# Substitutions in a nanobody against a DUF7662 domain-containing protein

The target is a bacterial DUF7662 domain-containing protein.

Target sequence: MTGEYQALHKYLQDRFADRIVLTFGEIEDLLGFALPEAARMQPQWWGGADPPAPRSAQADAWALASRTATVNMASRSVVFERHSPLDARRAR

Starting nanobody, numbered sequentially: QVQLQESGGGLVQAGGSLRLSCAASGSVVSRNTVTWYRQAPGKQREWVATMLKSGETLYASSVEGRFTLSRDNAKNTVYLQMNSLKPEDTAVYYCNLFPDGVRYWGQGTQVTVSS

Folding the sequences together gives this model.
């Protein structure tokens, strides 16, 4: 895992909890830079499309840590969960 | 308004050690994440290490096991201890704070590792 989202990947990989919730602000604090406008305006940036979105630099941060991301735009937060249906082919 | 100052860079032979400092004005180090980046000539900026507000540390795979973060809250300073240095660690090292959505950078400190 390389690139500007590696810190998020390491954070998610180092935790054993099945469910991690971070606000946009907490993610930015973790990364040390602002999320792009697409992350704030487009749920698709976080994935969760059907079919699953193609790989992206940000998606690798949680997908390679065996997690999916579910964004809540109203609360400006993201749930990073260990899950089977969408992640079965990636991790377990 | 936060002021950051990196220091501790220099020329060192491969296998050597350096300790970088990121000193900030005010009491912001204990309340904010501090991140180290580096940039070699002609390359993109690379994430190196992060000290979270909690004190938890995260390291890029390329430096894990060789670099260690520490924090002195009384001096409002984060240190990056760099051991077993390699020529590929040659870069300008920057620290960064991002309090309340405002990004503060230091001026950078040059680290040069000769073989």
């Amino acid at each position: 895992m390389t690139g500007e989202y590696q810190a998020l990947h390491k954070y998610l990989q180092d935790r054993f909890a099945d469910r991690i919730v971070l606000t946009f602000g907490e993610i930015e604090d973790l990364l040390g830079f602002a999320l792009p406008e697409a992350a704030r305006m487009q749920p698709q940036w976080w994935g969760g499309a059907d079919p699953p979105a193609p790989r992206s630099a940000q998606a690798d941060a949680w997908a390679l840590a065996s997690r999916t991301a579910t964004v809540n735009m109203a609360s400006r937060s993201v749930v990073f969960e260990r899950h089977s249906p969408l992640d079965a082919r990636r991790a377990r | 308004q936060v002021q950051l100052q990196e220091s501790g860079g220099g020329l060192v032979q491969a296998g050597g050690s350096l300790r970088l400092s990121c000193a900030a004005s005010g009491s912001v180090v204990s309340r904010n994440t501090v991140t180290w980046y580096r940039q070699a000539p002609g390359k993109q900026r690379e994430w190196v290490a992060t000290m979270l507000k909690s004190g938890e540390t995260l390291y890029a795979s390329s430096v894990e096991g060789r670099f260690t973060l520490s924090r002195d809250n009384a001096k409002n300073t984060v240190y990056l201890q760099m051991n077993s240095l390699k020529p590929e660690d040659t870069a300008v090292y920057y620290c960064n704070l991002f309090p309340d959505g405002v990004r503060y950078w230091g001026q950078g400190t040059q680290v040069t590792v000769s073989s």

All structures and binding effects described here are computed predictions, not measurements.

## K53A

The starting nanobody is the first baseline, and its CDR2 residue K53 forms a salt bridge with target D29. The predicted affinity of the K53A variant comes out even with the baseline, which stays. Alanine makes no lasting contact, so the salt bridge seems to contribute little.

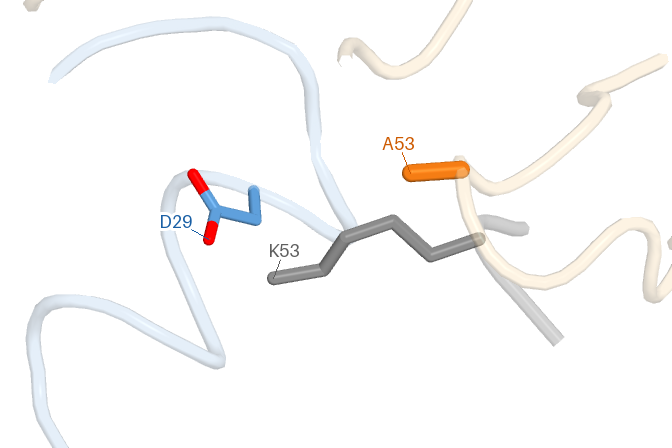
K53A beside target D29, with the old side chain in gray, the new one in orange and the target in blue. The close-ups each come from a single predicted structure, whose polar contacts are dashed; the discussion ignores those that don't recur across predictions.

## L58S/R103W

In CDR2, L58 rests against target K10 and Y11. In CDR3, R103 hydrogen-bonds to the backbone of target G32 and touches F33 beside it. Think of L58S/R103W as a large downgrade to predicted binding, and set it aside. The design cannot be placed reliably on the target. Losing either a nonpolar contact or a hydrogen bond could be responsible.

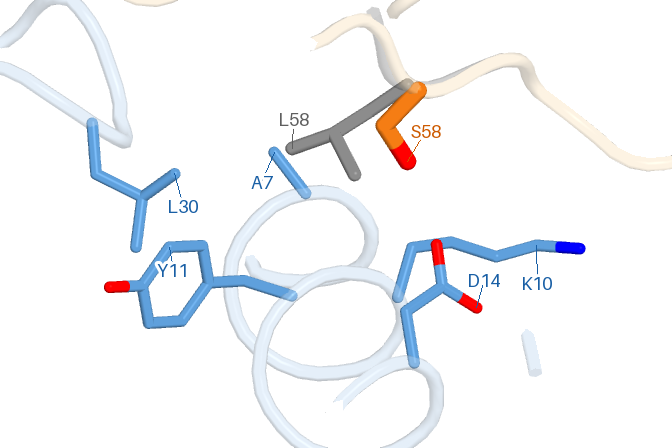
L58S overlaid on the baseline pose, near target A7, K10, Y11 and L30.

## T33S/L58F

T33 in CDR1 touches target D29 and hydrogen-bonds to its backbone, while L58 lies against target K10 and Y11. The predicted effect of T33S/L58F is favorable for binding, and this design becomes the baseline.

S33 keeps the hydrogen bond, and F58 meets target A7, Y11 and L30. Nearby, the backbone of binder Y59 gains a hydrogen bond to target K10, binder L52 leaves target Y11, and binder E64 approaches the like-charged target D14. The phenyl ring plausibly covers this nonpolar helical surface better than leucine, though the pair does not isolate its effect.

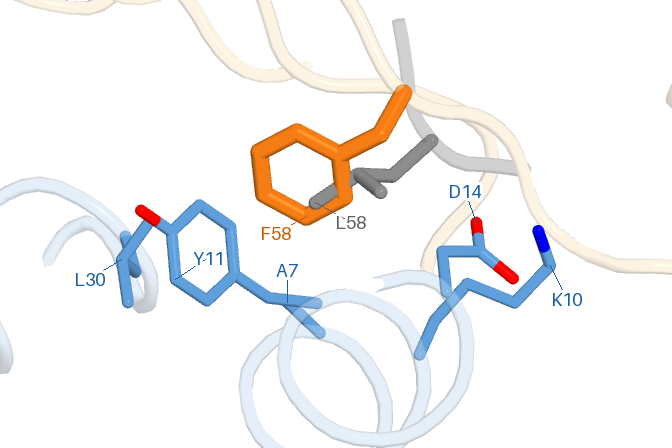
L58F among target A7, K10, Y11 and L30.

## S33T/Y59W

Binder S33 hydrogen-bonds to the backbone of target D29, and Y59 in CDR2 uses its own backbone to bond with target K10. For this binder, S33T/Y59W is predicted to hinder binding and is dropped. Both bonds survive, and threonine adds contact with target D29, so the contacts do not explain the loss.

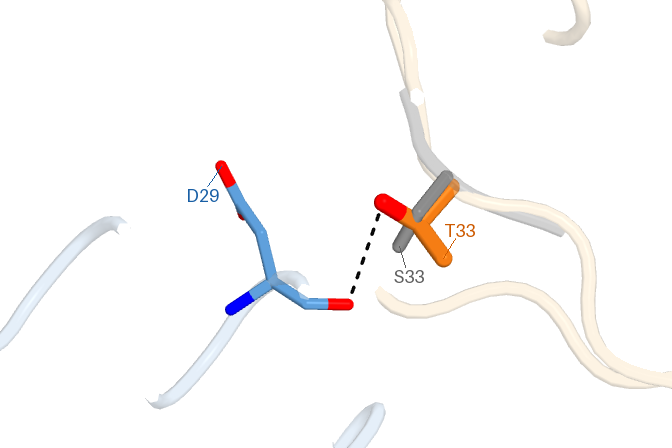
S33T next to target D29.

## S33T/T50S

Here the substitution at S33, the partner of target D29, comes with one at CDR2 residue T50, which only grazes target D29 and L30. The modelled affinity of S33T/T50S falls behind the baseline, and neither substitution is kept. T33 holds the backbone bond, and S50 brushes target A7 and L30. These small shifts offer no clear cause.

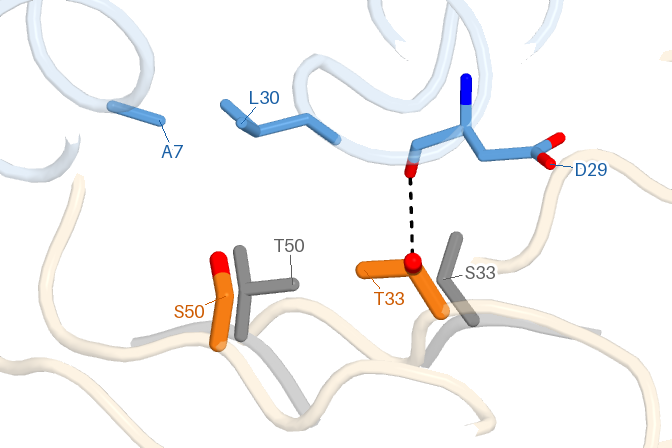
S33T/T50S with target A7, D29 and L30.

## E56F

E56 in CDR2 forms a salt bridge with target R15. Think of E56F as an upgrade to predicted binding, and take it as the new baseline. Phenylalanine lies against target Y11 and R15. An aromatic ring can pair with both tyrosine and arginine, and burying that surface probably pays more than a salt bridge that competes with water.

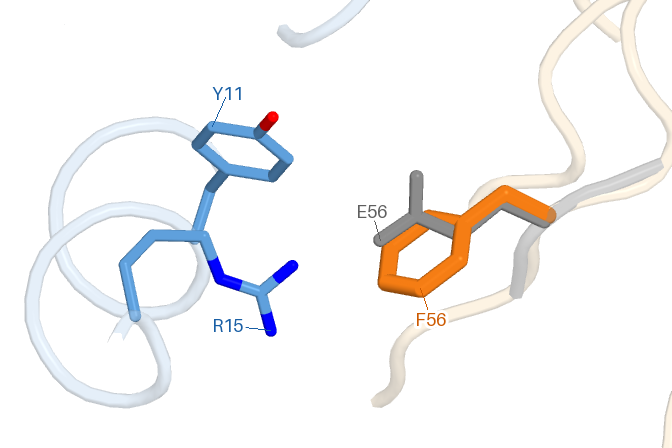
E56F beside target Y11 and R15.

## S33K/L52M

In this baseline, S33 touches target D29 and bonds to its backbone, while L52 in CDR2 sits against target D29 and L30. The computed effect of S33K/L52M is strongly unfavorable for binding, so the baseline stands. No dependable bound structure emerges. A long lysine may not fit where serine sits so close to the target backbone, but it is not tested alone.

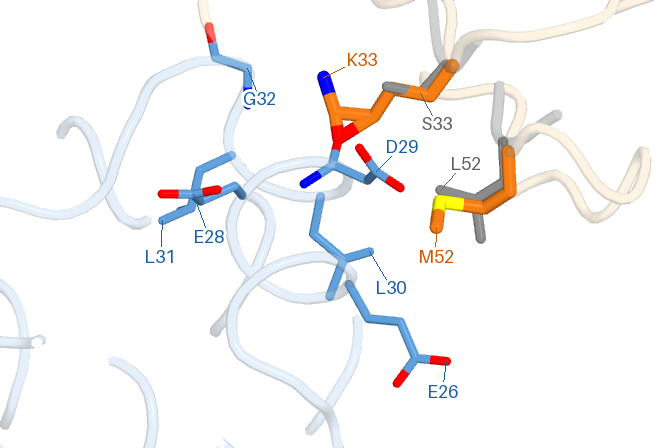
S33K/L52M near target E28, D29, L30 and L31.

## S33T/D100Q

Binder S33 contacts target D29, whereas D100 in CDR3 has no stable partner. S33T/D100Q is predicted to be binding-neutral and is not adopted. T33 keeps serine's contacts, and Q100 stays unengaged. Binder Y37 loses its hydrogen bond to the backbone of target L31, and binder F56 leaves target R15. Threonine appears tolerable at position 33, which hints that Y59W and T50S drive the earlier losses.

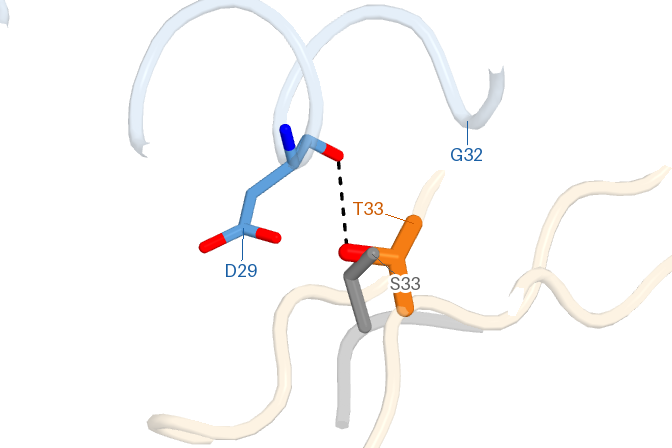
S33T with target D29 and G32.

## F58L/F98Y

Binder F58 covers target A7, Y11 and L30, and F98 in CDR3 lies across target E28, G32, F33 and A34. The predicted affinity of F58L/F98Y comes out far behind the baseline, so both phenylalanines stay.

L58 touches target A7, K10 and Y11 but misses L30. Y98 gains a hydrogen bond to the backbone of target A34 but leaves target E28, and binder F56 loses target R15. Reduced coverage at either substituted site may outweigh the added bond.

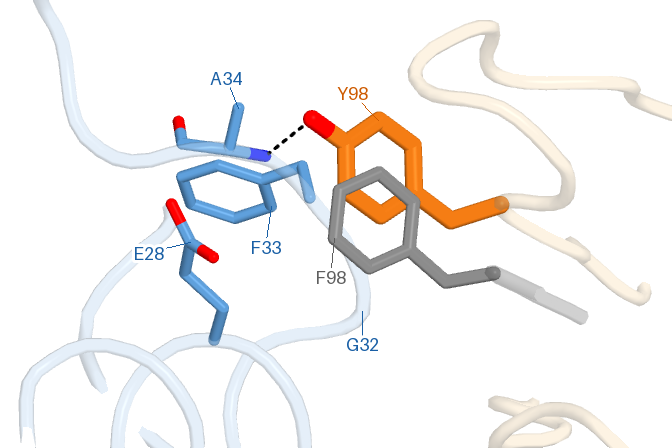
F98Y against target E28, G32, F33 and A34.

## V29I

V29 in CDR1 makes no persistent contact with the target. Think of V29I as neutral for predicted binding, leaving the baseline unchanged. Isoleucine finds no partner either, so its extra carbon presumably has no target surface to bury.

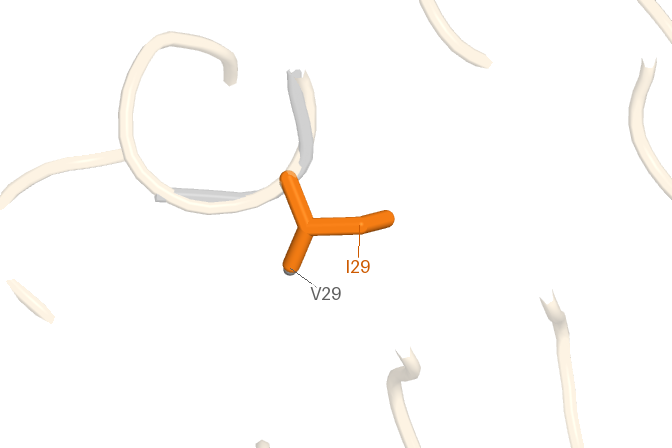
V29I, with no target residue near enough to show.

## F58Y/F98I

Binder F58 faces target A7, Y11 and L30, while binder F98 meets target E28 and the loop from G32 to A34. The expected effect of F58Y/F98I is highly unfavorable for binding, and the pair is discarded. The modelled complex is too uncertain to read contacts from. A hydroxyl on a nonpolar patch, the loss of a flat ring against the loop, or both could be costly.

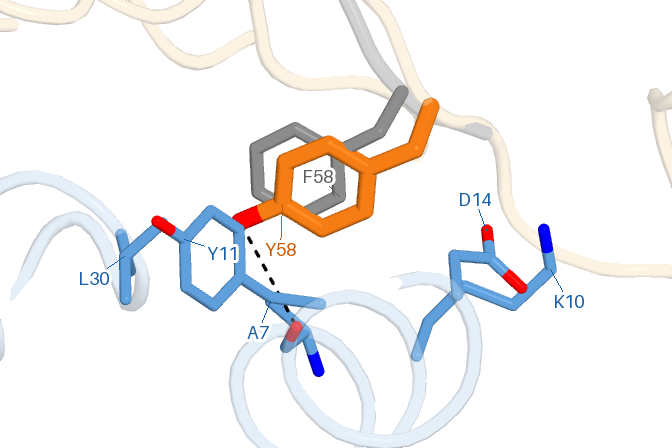
F58Y near target A7, K10, Y11, D14 and L30.

## N96T/R103Y

CDR3 residues N96 and R103 both hydrogen-bond to the backbone of target G32, and R103 also touches target F33. For this binder, N96T/R103Y hinders predicted binding and is not kept. T96 disengages, and Y103 merely leans on target G32. Losing both hydrogen bonds is the likely cost, although their shares cannot be separated.

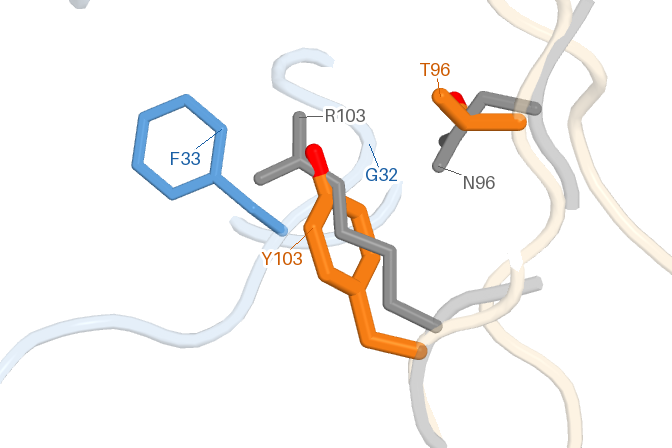
N96T/R103Y beside target G32 and F33.

## F56E/D100G

Binder F56 rests on target Y11 and R15, while binder D100 has no regular contact. Set against the baseline, F56E/D100G comes out behind in predicted affinity and is dropped. E56 restores the salt bridge to target R15 but gives up Y11, and G100 finds no partner. This fits the earlier preference for a ring at position 56, though glycine could also loosen CDR3.

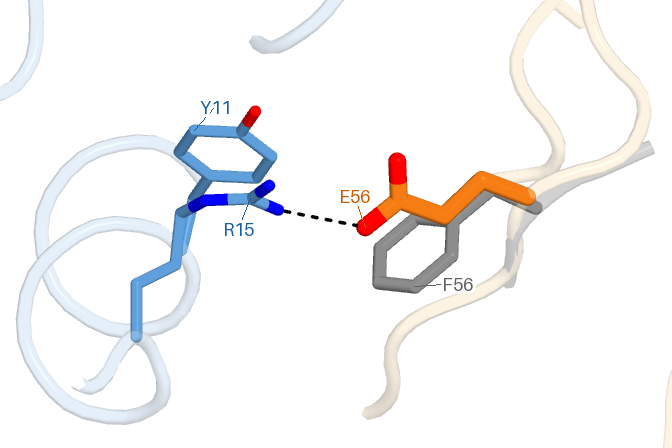
F56E with target Y11 and R15.

## Y59E

Binder Y59 hydrogen-bonds through its backbone to target K10. Think of Y59E as a neutral substitution for modelled binding, so the baseline keeps tyrosine. Glutamate makes the same bond, which probably explains why such a different side chain is tolerated.

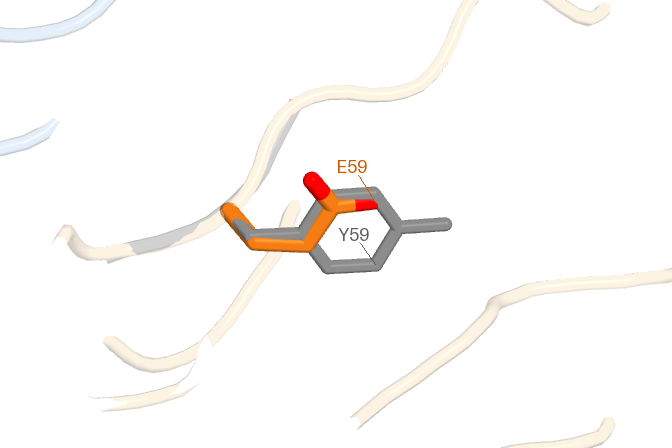
Y59E, with no target residue close enough to be drawn.

## F56R/F58N

Binder F56 touches target Y11 and R15, and binder F58 touches target A7, Y11 and L30. The predicted effect of F56R/F58N is unfavorable for binding, and the baseline holds. R56 puts a positive charge near target R15, N58 hydrogen-bonds to the backbone of target A7, and binder K53 gains contact with target D29. The new contacts apparently cannot offset charge repulsion and the removal of both rings.

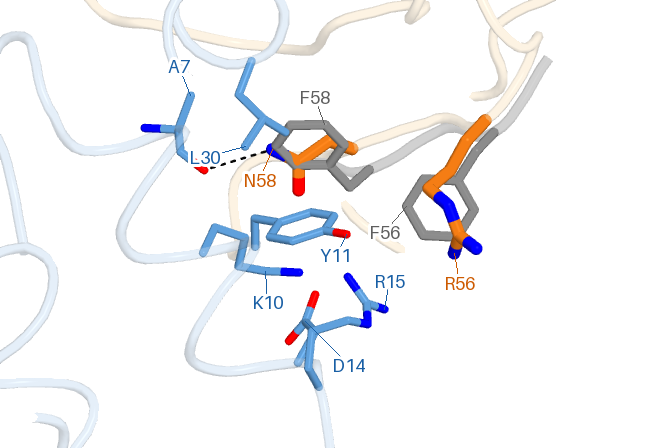
F56R/F58N among target A7, Y11, R15 and L30.

## F56M/R103H

Binder F56 lies against target Y11 and R15, while binder R103 bonds to the backbone of target G32 and contacts F33. F56M/R103H is predicted to hinder binding severely and is rejected. No trustworthy placement is available. Histidine may be too short to replace arginine's hydrogen bond, and methionine lacks an aromatic face, so either could contribute.

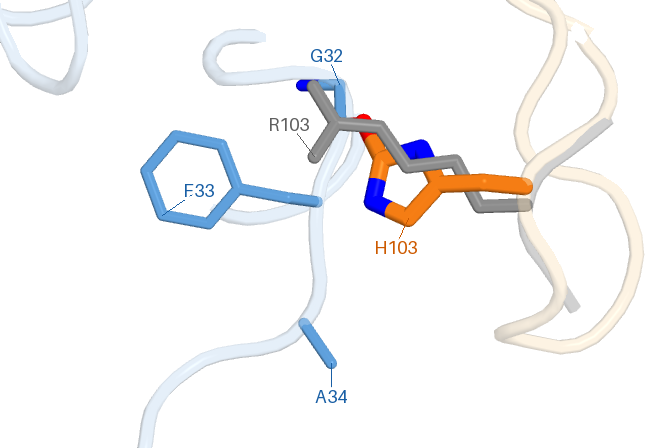
R103H near target G32, F33 and A34.

## F58Y

This design changes only binder F58, which contacts target A7, Y11 and L30. The computed affinity of F58Y comes out behind the baseline, so phenylalanine remains. Tyrosine keeps those contacts and adds a hydrogen bond to the backbone of target L30, while binder L52 loses target D29. Stripping water from the hydroxyl and making room for it may cost more than the bond returns.

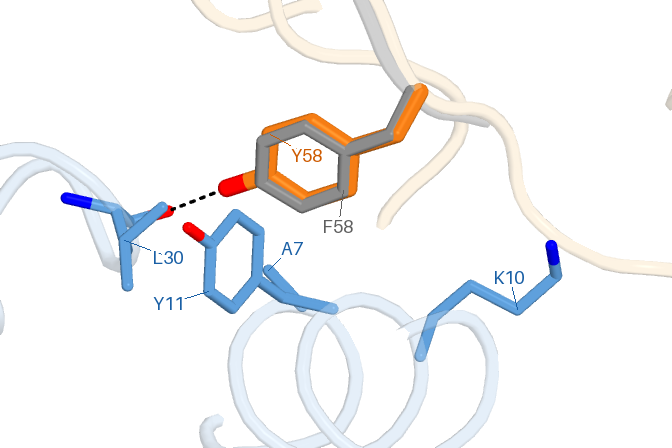
F58Y against target A7, K10, Y11 and L30.

## L52M/P99V

Binder L52 sits against target D29 and L30, and P99 in CDR3 has no sustained contact. Think of L52M/P99V as an upgrade to predicted binding, and carry both forward.

M52 keeps leucine's partners, and V99 stays unengaged. Binder T50 now presses on target L30, and binder K53 gains close contact with target D29 and a hydrogen bond to it through its own backbone. Binder Y37 loses its bond to target L31. Flexible methionine may let CDR2 settle closer, or removing proline may relax CDR3. The result also points to lysine as the likelier problem in S33K/L52M.

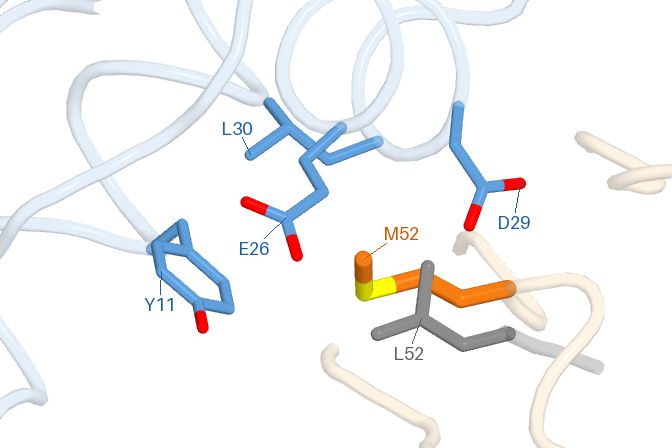
L52M with target Y11, E26, D29 and L30.

## The final design: T33S/L52M/E56F/L58F/P99V

The best design overall is: QVQLQESGGGLVQAGGSLRLSCAASGSVVSRNSVTWYRQAPGKQREWVATMMKSGFTFYASSVEGRFTLSRDNAKNTVYLQMNSLKPEDTAVYYCNLFVDGVRYWGQGTQVTVSS

It is predicted to bind far better than the starting nanobody, and its interface is modelled with confidence.

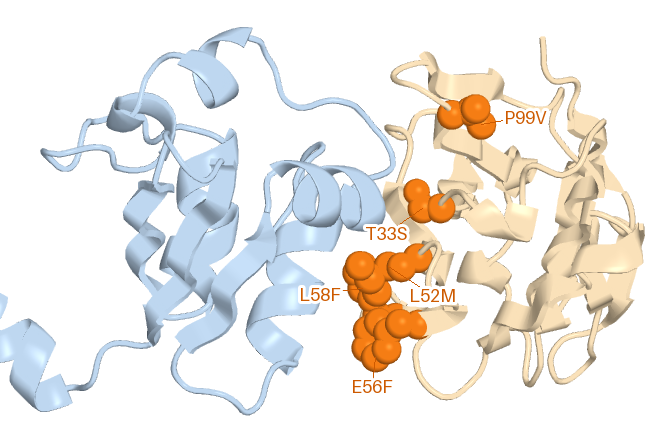
The final complex, with the target in pale blue, the binder in pale orange and the substituted side chains as orange spheres.

## What this target wants from a binder

The predictions favor nonpolar CDR2 side chains against the target's helices. Binder F58 covers target A7, K10, Y11 and L30, binder F56 adds a ring against target Y11, and framework W47 lies on target Q6, A7 and K10. Single substitutions support phenylalanine over glutamate at position 56 and over tyrosine at 58.

Around target D29 and L30, they favor a small hydroxyl residue at binder position 33, threonine at 50, and methionine at 52 when paired with valine at 99. At the target loop from G32 to A34, they favor keeping binder F98 and the hydrogen-bond donors N96 and R103, although this evidence comes from paired substitutions.

Designs with polar residues at binder position 58, a charge at 56, lysine at 33, or replacements for F98 or R103 all fare worse in predicted binding. An added hydrogen bond or salt bridge is not enough reason to give up a well-seated phenylalanine.